# Designing a minibinder against a Halanaerobium NlpC/P60 family protein

The target is an NlpC/P60 family protein from Halanaerobium.

Target sequence: MNPEKYLNKKYKFNGRGKGGYDCLGLVVDFLADNGVILPDTDGRIIESDWMTKDKNRLPNGLSLYCDQVNIKDKQPLDVVVFLIGGIPRHAGVLIDDYKFIHIFDNSTARISKFDKWKKRLHSIWRVR

Starting binder sequence: NDIEELEELLEKLREIKEKAEEEGDITEFDIIAEKFIRIVRNSSNNSKAQKVLKKYGTDFYIELLTDNADKALEMLEKIIREAQ

Modelled complex:
Amino acid sequence: MNPEKYLNKKYKFNGRGKGGYDCLGLVVDFLADNGVILPDTDGRIIESDWMTKDKNRLPNGLSLYCDQVNIKDKQPLDVVVFLIGGIPRHAGVLIDDYKFIHIFDNSTARISKFDKWKKRLHSIWRVR
Amino acid sequence: NDIEELEELLEKLREIKEKAEEEGDITEFDIIAEKFIRIVRNSSNNSKAQKVLKKYGTDFYIELLTDNADKALEMLEKIIREAQ
């Protein structure tokens, strides 16, 4: 894996690499760069209207192409979904046993420790 | 104004931090985080406060979301001092 390639990449609403990434755009492109194809799900709309339409759009979209994984079975290239404000609207990709890459609004892509985020964990997904 | 909103957020964060240490409930930290993002988005263009918020704001936000309330409090105090 080459997470360093992404650390200077900036956030962009609905971004898929040209000029930046949103959270799901980073996930899709990082997986693809490592040989894992996750079809583009509807993660962009989650940031624009998730509170008014469907709070579970992100995990529901992932379930179309991924199998859910128990936390004890997590591995590199699994997608981790976290709660923010009680809603599963943030995602990242595991790069090893305890770290993941993700991106926030007004920031660049970064690597964070899974254990610091564990209380927010909603679900873990593996691309079929 | 931006500084007044940040000082109100600081007071709220102190209250929530004490409550969370007693009860273990961190969901109110997410409310603080959302208010902070709104302050950043609405900050006065080209103000000293806006520059400080852009420099440190994401780190404060992440410390708050990762249950590091002591460090988040220190960072918000620093943001307010530098924004004045």
């Amino acid at each position: 894996m080459n997470p360093e390639k992404y650390l200077n990449k900036k956030y962009k609403f609905n971004g898929r690499g040209k000029g930046g990434y949103d959270c799901l755009g980073l996930v899709v492109d990082f997986l693809a760069d490592n040989g894992v194809i996750l079809p583009d799900t509807d993660g962009r709309i989650i940031e624009s209207d998730w509170m008014t339409k469907d709070k579970n759009r992100l995990p529901n979209g992932l379930s179309l192409y991924c199998d859910q994984v128990n936390i004890k079975d997590k591995q590199p290239l699994d997608v981790v979904v976290f709660l923010i404000g009680g809603i599963p609207r943030h995602a990242g990709v595991l790069i090893d046993d305890y770290k993941f890459i993700h991106i926030f609004d007004n920031s660049t892509a970064r690597i964070s420790k899974f254990d610091k985020w564990k209380k927010r964990l909603h679900s873990i997904w593996r691309v079929r | 104004n931006d500084i007044e909103e940040l000082e109100e957020l600081l007071e709220k964060l102190r209250e929530i931090k004490e409550k969370a240490e007693e009860e273990g409930d961190i969901t109110e930290f997410d409310i603080i985080a959302e208010k902070f993002i709104r302050i950043v988005r609405n900050s006065s263009n080209n103000s000293k406060a806006q520059k400080v918020l852009k420099k440190y704001g994401t780190d404060f936000y992440i410390e708050l979301l990762t249950d590091n309330a002591d460090k988040a409090l220190e960072m918000l105090e620093k943001i307010i001092r530098e924004a004045q």

All structures and outcomes here are computed rather than measured, with each effect found by comparing predicted interfaces.

## Round 1

With Ile26Leu and Ile62Val, the design is expected to be a stronger binder than the starting sequence. The starting design has no reliable predicted placement on the target. Now Leu26, in the binder's helix 2, rests against target Arg120, and Val62, in helix 3, against target Arg110. The hydrocarbon stretch of an arginine side chain can make a good partner for such nonpolar residues. Both changes enter the current lead, with their separate contributions unknown.

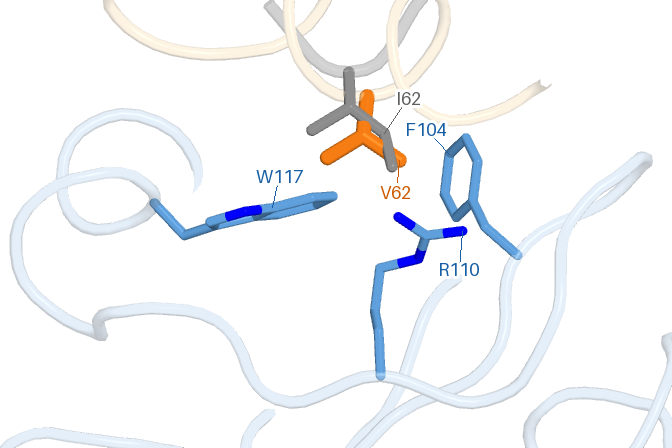
Ile62Val near target Phe104, Arg110 and Trp117, with the old side chain gray, the new one orange and target residues blue. Dashes in these pictures mark polar contacts in a single prediction; the text counts only contacts that most of the models share.

## Round 2

Leu26Tyr, Arg41Asn and Thr58Leu give what is expected to be a much weaker binder, and they are dropped. In the current lead, Leu26 lies against target Arg120, Arg41 forms a salt bridge with target Asp105, and Thr58 fits against target Asn106 and Ser107. The variant cannot be placed with confidence. Crowding by tyrosine, the lost charge and a larger nonpolar residue beside a polar loop are all possible causes.

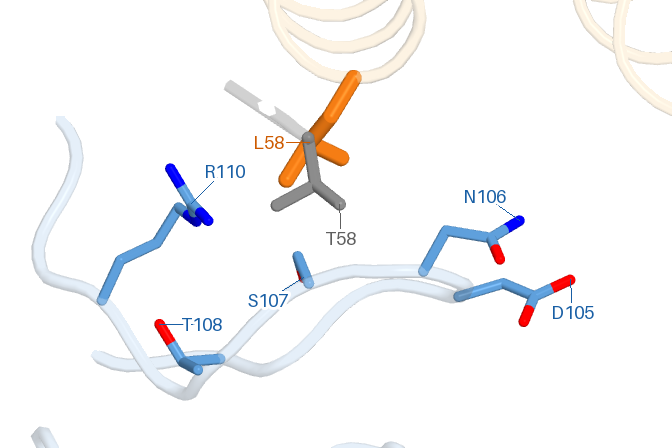
Thr58Leu, laid onto the earlier design's pose, near target Asp105, Asn106, Ser107 and Arg110.

## Round 3

Gly24Glu, Arg41Leu, Leu65Phe and Asn68Val leave predicted binding about the same, so the current lead stays. Phe65 keeps the backbone hydrogen bond to target Arg120 and the contact with target Phe104, while trading packing against Arg120 for target Ile84. Leu41 rests on target Asn106, and binder Arg38 takes over the salt bridge to target Asp105, which may compensate for losing Arg41. Binder Thr58 gains a backbone hydrogen bond to target Ser107, while positions 24 and 68 lose only marginal contacts.

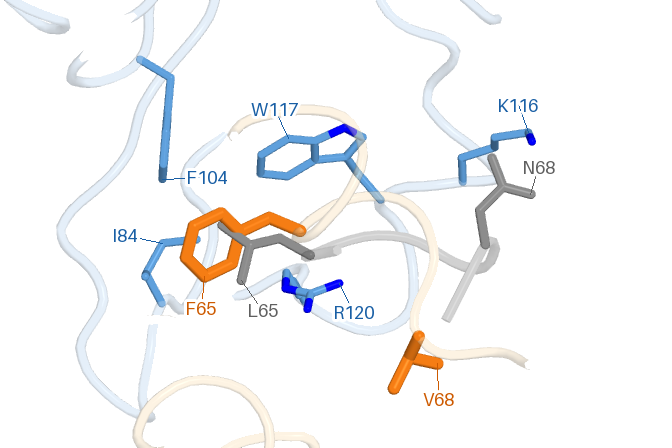
Leu65Phe and Asn68Val near target Ile84, Phe104, Lys116, Trp117 and Arg120.

## Round 4

A much stronger binder is expected from Gly24Trp, Phe29Val and Thr66Ile, and all three are carried forward. Thr66, in helix 3, meets target Trp117, whereas Ile66 also reaches target Lys116. Exchanging a hydroxyl for more hydrocarbon plausibly suits the indole ring and the lysine's stem. Binder Thr58 also gains a hydrogen bond to the backbone of target Asp105. Trp24 and Val29 only graze target Lys119 and Arg120 respectively, but no single change can be given the credit.

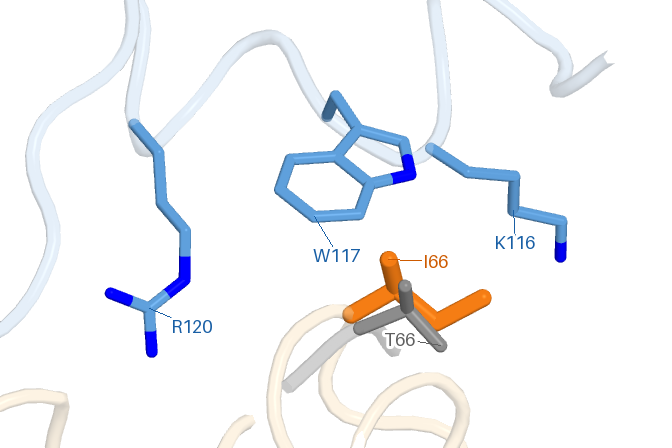
Thr66Ile near target Lys116, Trp117 and Arg120.

## Round 5

Asp59Tyr alone is expected to make a far weaker binder and is rejected. Asp59, in helix 3, forms a salt bridge with target Arg110. Tyrosine replaces that short, charged side chain with a bulky neutral ring, and the complex no longer has a dependable predicted arrangement. The charge pair probably helps anchor the helix, although the added bulk may also matter.

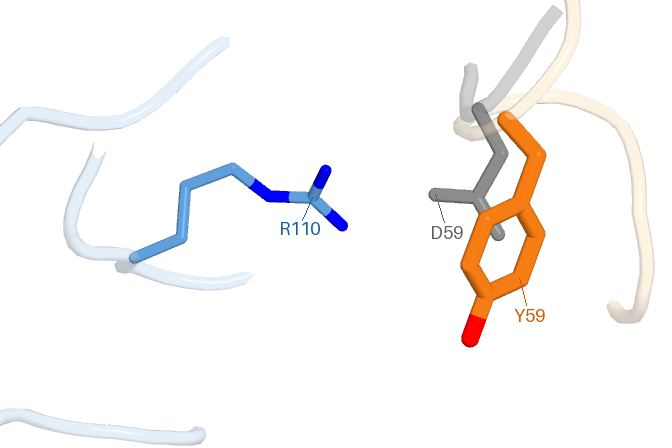
Asp59Tyr near target Arg110.

## Round 6

The variant with Leu26Ile, Leu53Ile and Leu65Met is expected to bind much more weakly, so it is set aside. Leu65 lies against target Phe104, Trp117 and Arg120, but Met65 loses Phe104. Ile26 still meets target Lys119, and position 53 has no lasting contact either way. The binder also loses the Asp59 salt bridge and the Thr58 hydrogen bond, while its Val40 gains contact with target Asn106. This suggests that seemingly conservative changes can unseat helix 3.

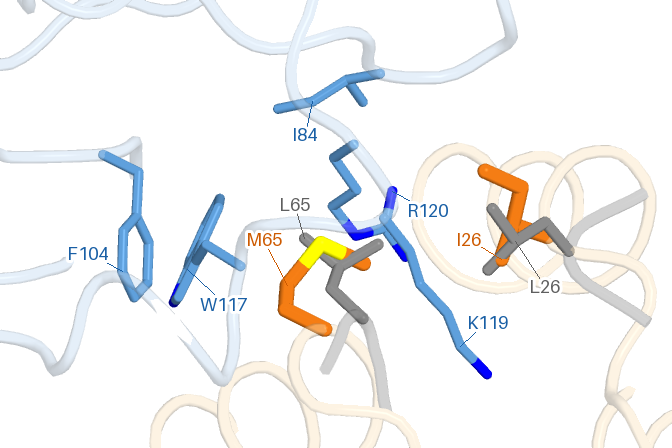
Leu65Met and Leu26Ile near target Ile84, Phe104, Trp117, Lys119 and Arg120.

## Round 7

Ile16Leu, Lys54Leu, Asp67Glu and Leu73Ile yield a design expected to be a stronger binder, which becomes the current lead. In the loop after helix 3, Glu67 preserves the salt bridge to target Lys119 and, with its extra methylene, also lies along that lysine. Binder Trp24 gains a backbone hydrogen bond to Lys119, and binder Leu26 picks up target Arg120. Position 54 still only brushes target Asn106, while positions 16 and 73 make no steady contact. Which change matters most is unresolved.

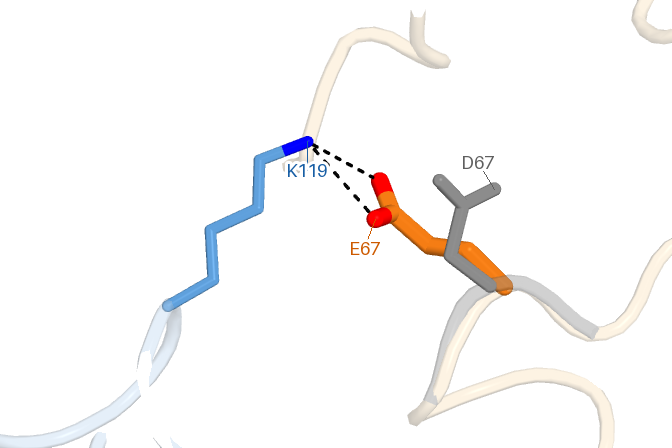
Asp67Glu near target Lys119.

## Round 8

Glu34Asp, Asp59Gln, Val62His and Ile66Leu are expected to weaken binding sharply, and none is kept. Glu34 has no stable target contact, but Asp59 pairs with target Arg110, Val62 sits on target Phe104, and Ile66 covers target Lys116 and Trp117. The variant has no trustworthy placement. Losing the acid at 59 echoes round 5, and a polar ring at 62 or different branching at 66 could add to the damage.

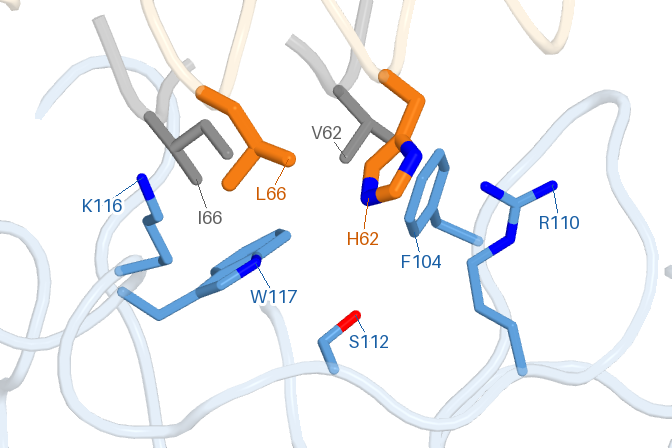
Val62His and Ile66Leu near target Phe104, Arg110, Ser112, Lys116 and Trp117.

## Round 9

Little difference in binding is expected from Leu54Lys, Val62Ile, Glu67Gln and Ile73Leu, and the current lead is retained. Ile62 touches target Arg110 as well as Phe104. Neutral Gln67 gives up the salt bridge and only skims target Lys119, and binder Trp24 loses its hydrogen bond to that residue. Positions 54 and 73 show no change in contacts. Either gains offset losses, or the Lys119 salt bridge is dispensable. Isoleucine's acceptability at 62 hints that Leu26 mattered more in round 1.

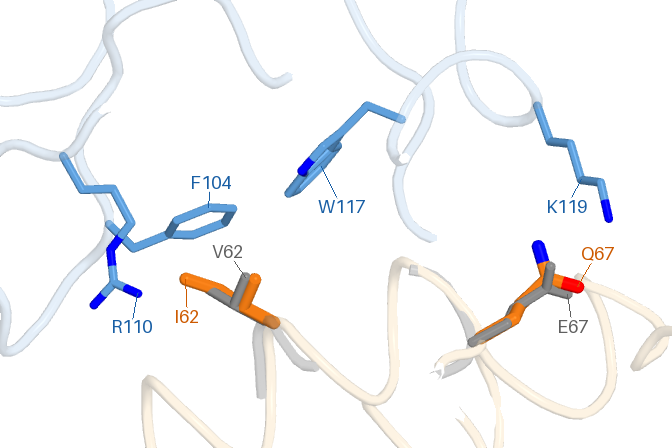
Val62Ile and Glu67Gln near target Phe104, Arg110, Trp117 and Lys119.

## Round 10

Together, Glu23Lys, Asp30Lys and Leu65Met produce what is expected to be a far weaker binder, and they are discarded. In the current lead, Glu23 pairs with target Lys119. Asp30, in helix 2, pairs with target Arg120 and nestles against target Gly85, hydrogen bonding to its backbone. Reversing both charges probably turns attraction into repulsion, and the prediction finds no convincing placement. Met65, also present in round 6, may share the blame.

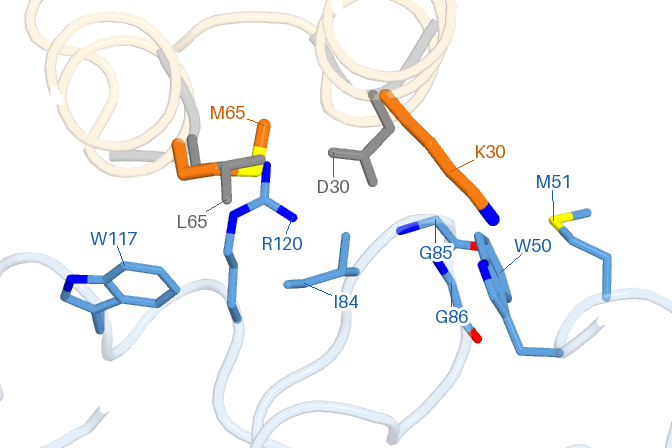
Leu65Met and Asp30Lys, laid onto the earlier design's pose, near target Gly85, Trp117 and Arg120.

## Round 11

With Leu65Trp as its only change, the design is expected to be a much weaker binder, so leucine stays. Leu65 sits among target Phe104, Trp117 and Arg120, with a backbone hydrogen bond to the arginine. With tryptophan, the binder's position becomes uncertain. Since phenylalanine was accommodated in round 3, the likely problem is the size of the double ring rather than aromatic character.

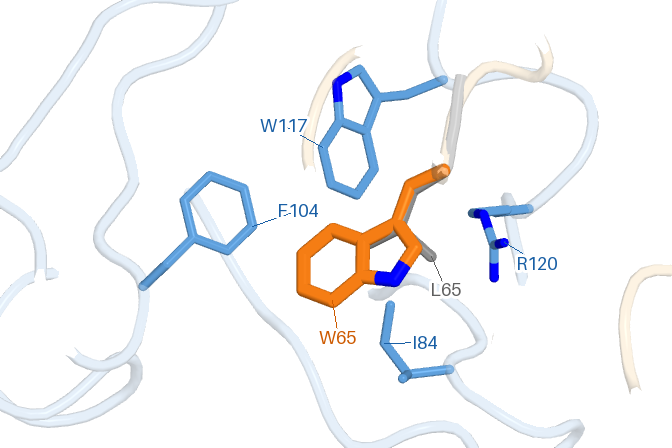
Leu65Trp near target Ile84, Phe104, Trp117 and Arg120.

## Round 12

Expected binding falls steeply with Leu26Ile, Leu54Gln and Leu65Pro, which are not adopted. The current lead has Leu26 against target Lys119 and Arg120 and Leu54 at the edge of target Asn106, but the variant has no reliable docking arrangement. Proline is a natural suspect, as it lacks leucine's reach and the amide hydrogen needed within helix 3. Ile26, however, also appeared in round 6 and may contribute.

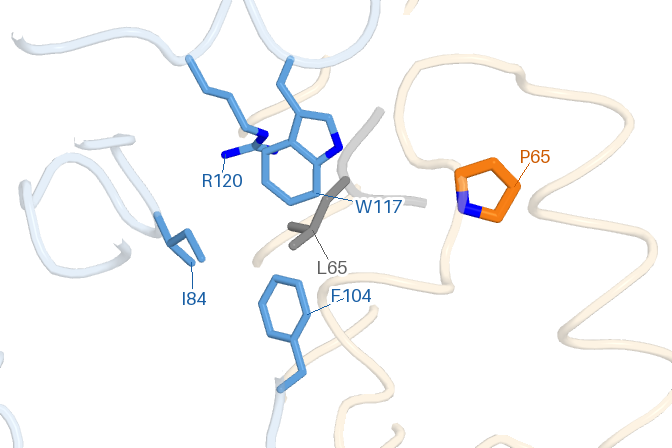
Leu65Pro, laid onto the earlier design's pose, near target Ile84, Phe104, Trp117 and Arg120.

## Round 13

Glu34Asp by itself is expected to bind about as well as the current lead and is not taken up. Neither acid at this helix 2 position holds a steady contact with the target. The loss in round 8 therefore probably came from the changes in helix 3.

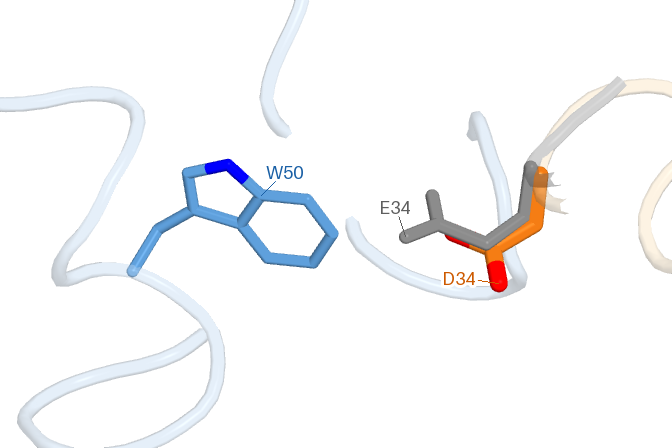
Glu34Asp near target Trp50.

## Round 14

Ile66Val leaves expected binding essentially unchanged, and isoleucine is retained. Valine still meets target Lys116 and Trp117. Elsewhere in the binder, Val62 gains contact with target Arg110 and Trp24 loses its hydrogen bond to target Lys119. Both side chains are nonpolar and branch at the beta carbon, so isoleucine's extra carbon appears unnecessary.

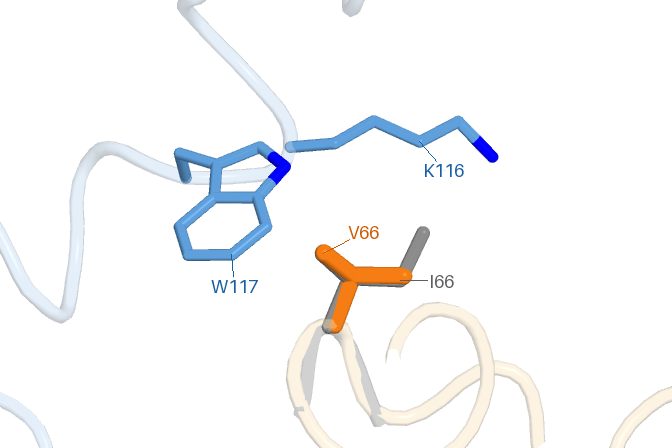
Ile66Val near target Lys116 and Trp117.

## Round 15

Glu22Lys is expected to give a stronger binder and joins the current lead. Neither residue at this loop position makes a lasting target contact, and the only gain is between binder Val62 and target Arg110. That contact also appeared without benefit in round 14, so the contacts do not explain the result.

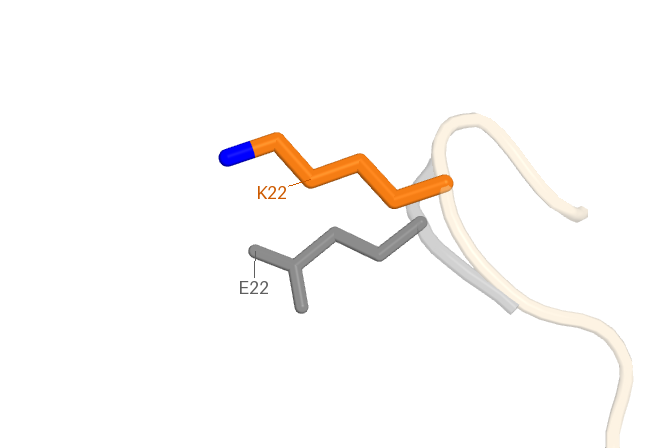
Glu22Lys, with no target residue close enough to be drawn.

## Round 16

A much weaker binder is expected when Leu26Lys and Val62Met are combined, and both are rejected. Leu26 lies firmly against target Lys119 and Arg120, whereas Lys26 scarcely reaches them, plausibly because like charges repel. Binder Glu67 also stops packing against Lys119. Met62 keeps the contacts with target Phe104 and Arg110, which points toward position 26 without clearing the methionine.

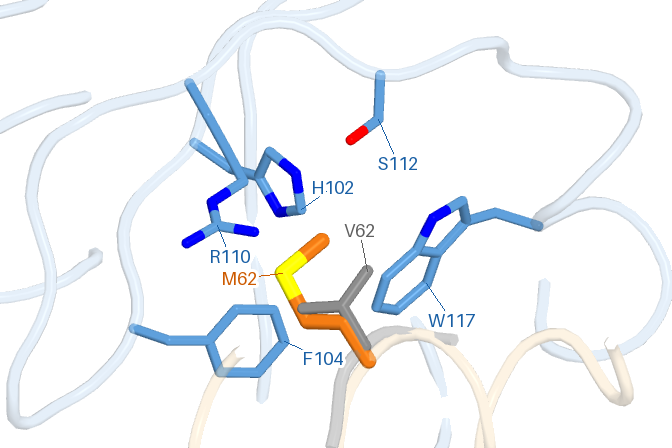
Val62Met near target Phe104, Arg110 and Trp117.

## Round 17

Glu23Lys, Val29Tyr, Leu65Gln and Glu67Asp are expected to make the design a far weaker binder, leaving the current lead in place. No confident complex emerges. Gln65 would put a polar amide where leucine meets target Phe104 and Trp117. Lys23 brings positive charge near target Lys119, and Tyr29 adds bulk near target Arg120. Asp67 is a less likely cause, since it paired with Lys119 in earlier leads.

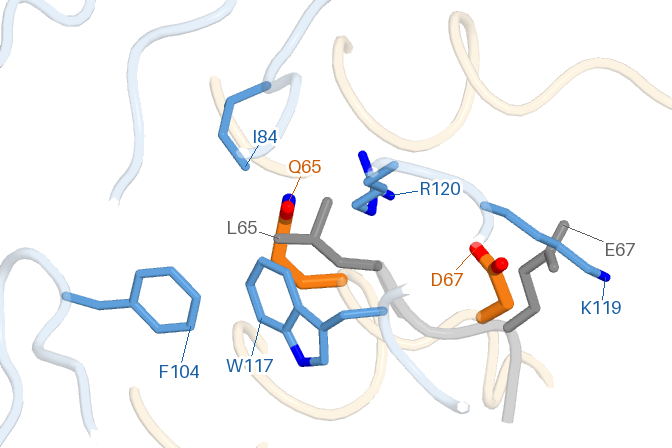
Leu65Gln and Glu67Asp near target Phe104, Trp117, Lys119 and Arg120.

## Round 18

The design carrying Glu23Trp, Asp59Glu and Leu65Met is expected to bind far more weakly and is not kept. Glu59 fails to form the salt bridge with target Arg110 despite retaining the charge, and Trp23 loses a slight contact with target Lys119. Binder Leu54 leaves target Asn106, and binder Thr58 loses its hydrogen bond to target Asp105. Met65 again misses target Phe104. Round 6 showed much the same pattern with Asp59 intact, so the longer acid cannot be singled out.

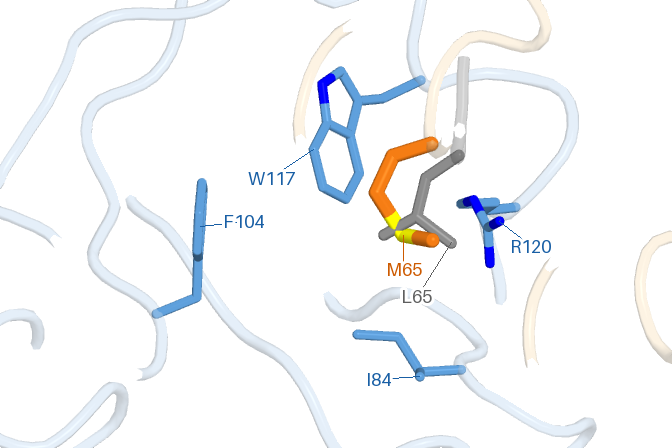
Leu65Met near target Ile84, Phe104, Trp117 and Arg120.

## The final design

The best design is the lead from round 15, carrying Ile16Leu, Glu22Lys, Gly24Trp, Ile26Leu, Phe29Val, Lys54Leu, Ile62Val, Thr66Ile, Asp67Glu and Leu73Ile. It has a confidently predicted interface and is expected to be a much stronger binder than the starting design.

Final binder sequence: NDIEELEELLEKLRELKEKAEKEWDLTEVDIIAEKFIRIVRNSSNNSKAQKVLLKYGTDFYVELLIENADKAIEMLEKIIREAQ

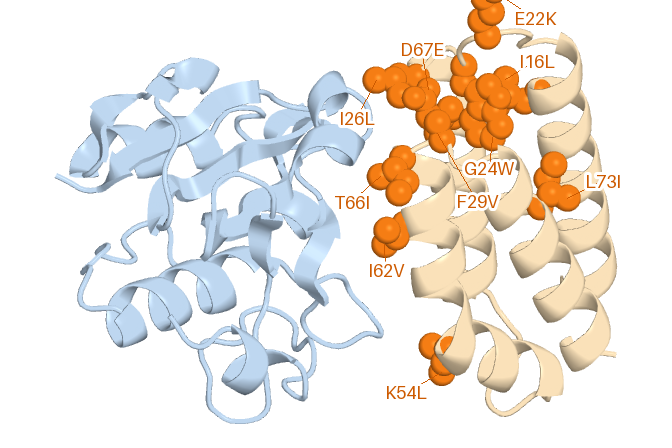
The whole final complex, with the target pale blue, the binder pale orange and side chains that differ from the start as orange spheres.

## What the predictions favor

The predictions favor a nonpolar face on the binder's helix 3, flanked by acids that meet the target's basic residues. Binder Tyr61, Val62 and Leu65 gather around target Phe104, with Leu65 also reaching Trp117 and Arg120. Position 65 suits leucine and appears to tolerate phenylalanine. Tryptophan is disfavored there, and methionine, glutamine and proline occur only in variants predicted to bind much more weakly. Valine or isoleucine serves at 62, and also at 66 against target Lys116 and Trp117. Leucine is the best-supported choice at 26, against the stems of target Lys119 and Arg120.

Among the binder's polar residues, the predictions favor Asp59 opposite target Arg110, Asp30 by target Gly85 and Arg120, and Thr58 hydrogen bonding to the backbone of target Asp105 and Asn106. Glu67 complements target Lys119 but seems more replaceable, as does Leu54 beside target Asn106. The changes to avoid are losing the aspartate at 59, overfilling position 65 and, on evidence from combined changes, placing positive charge at 23, 26 or 30, facing target Lys119 and Arg120.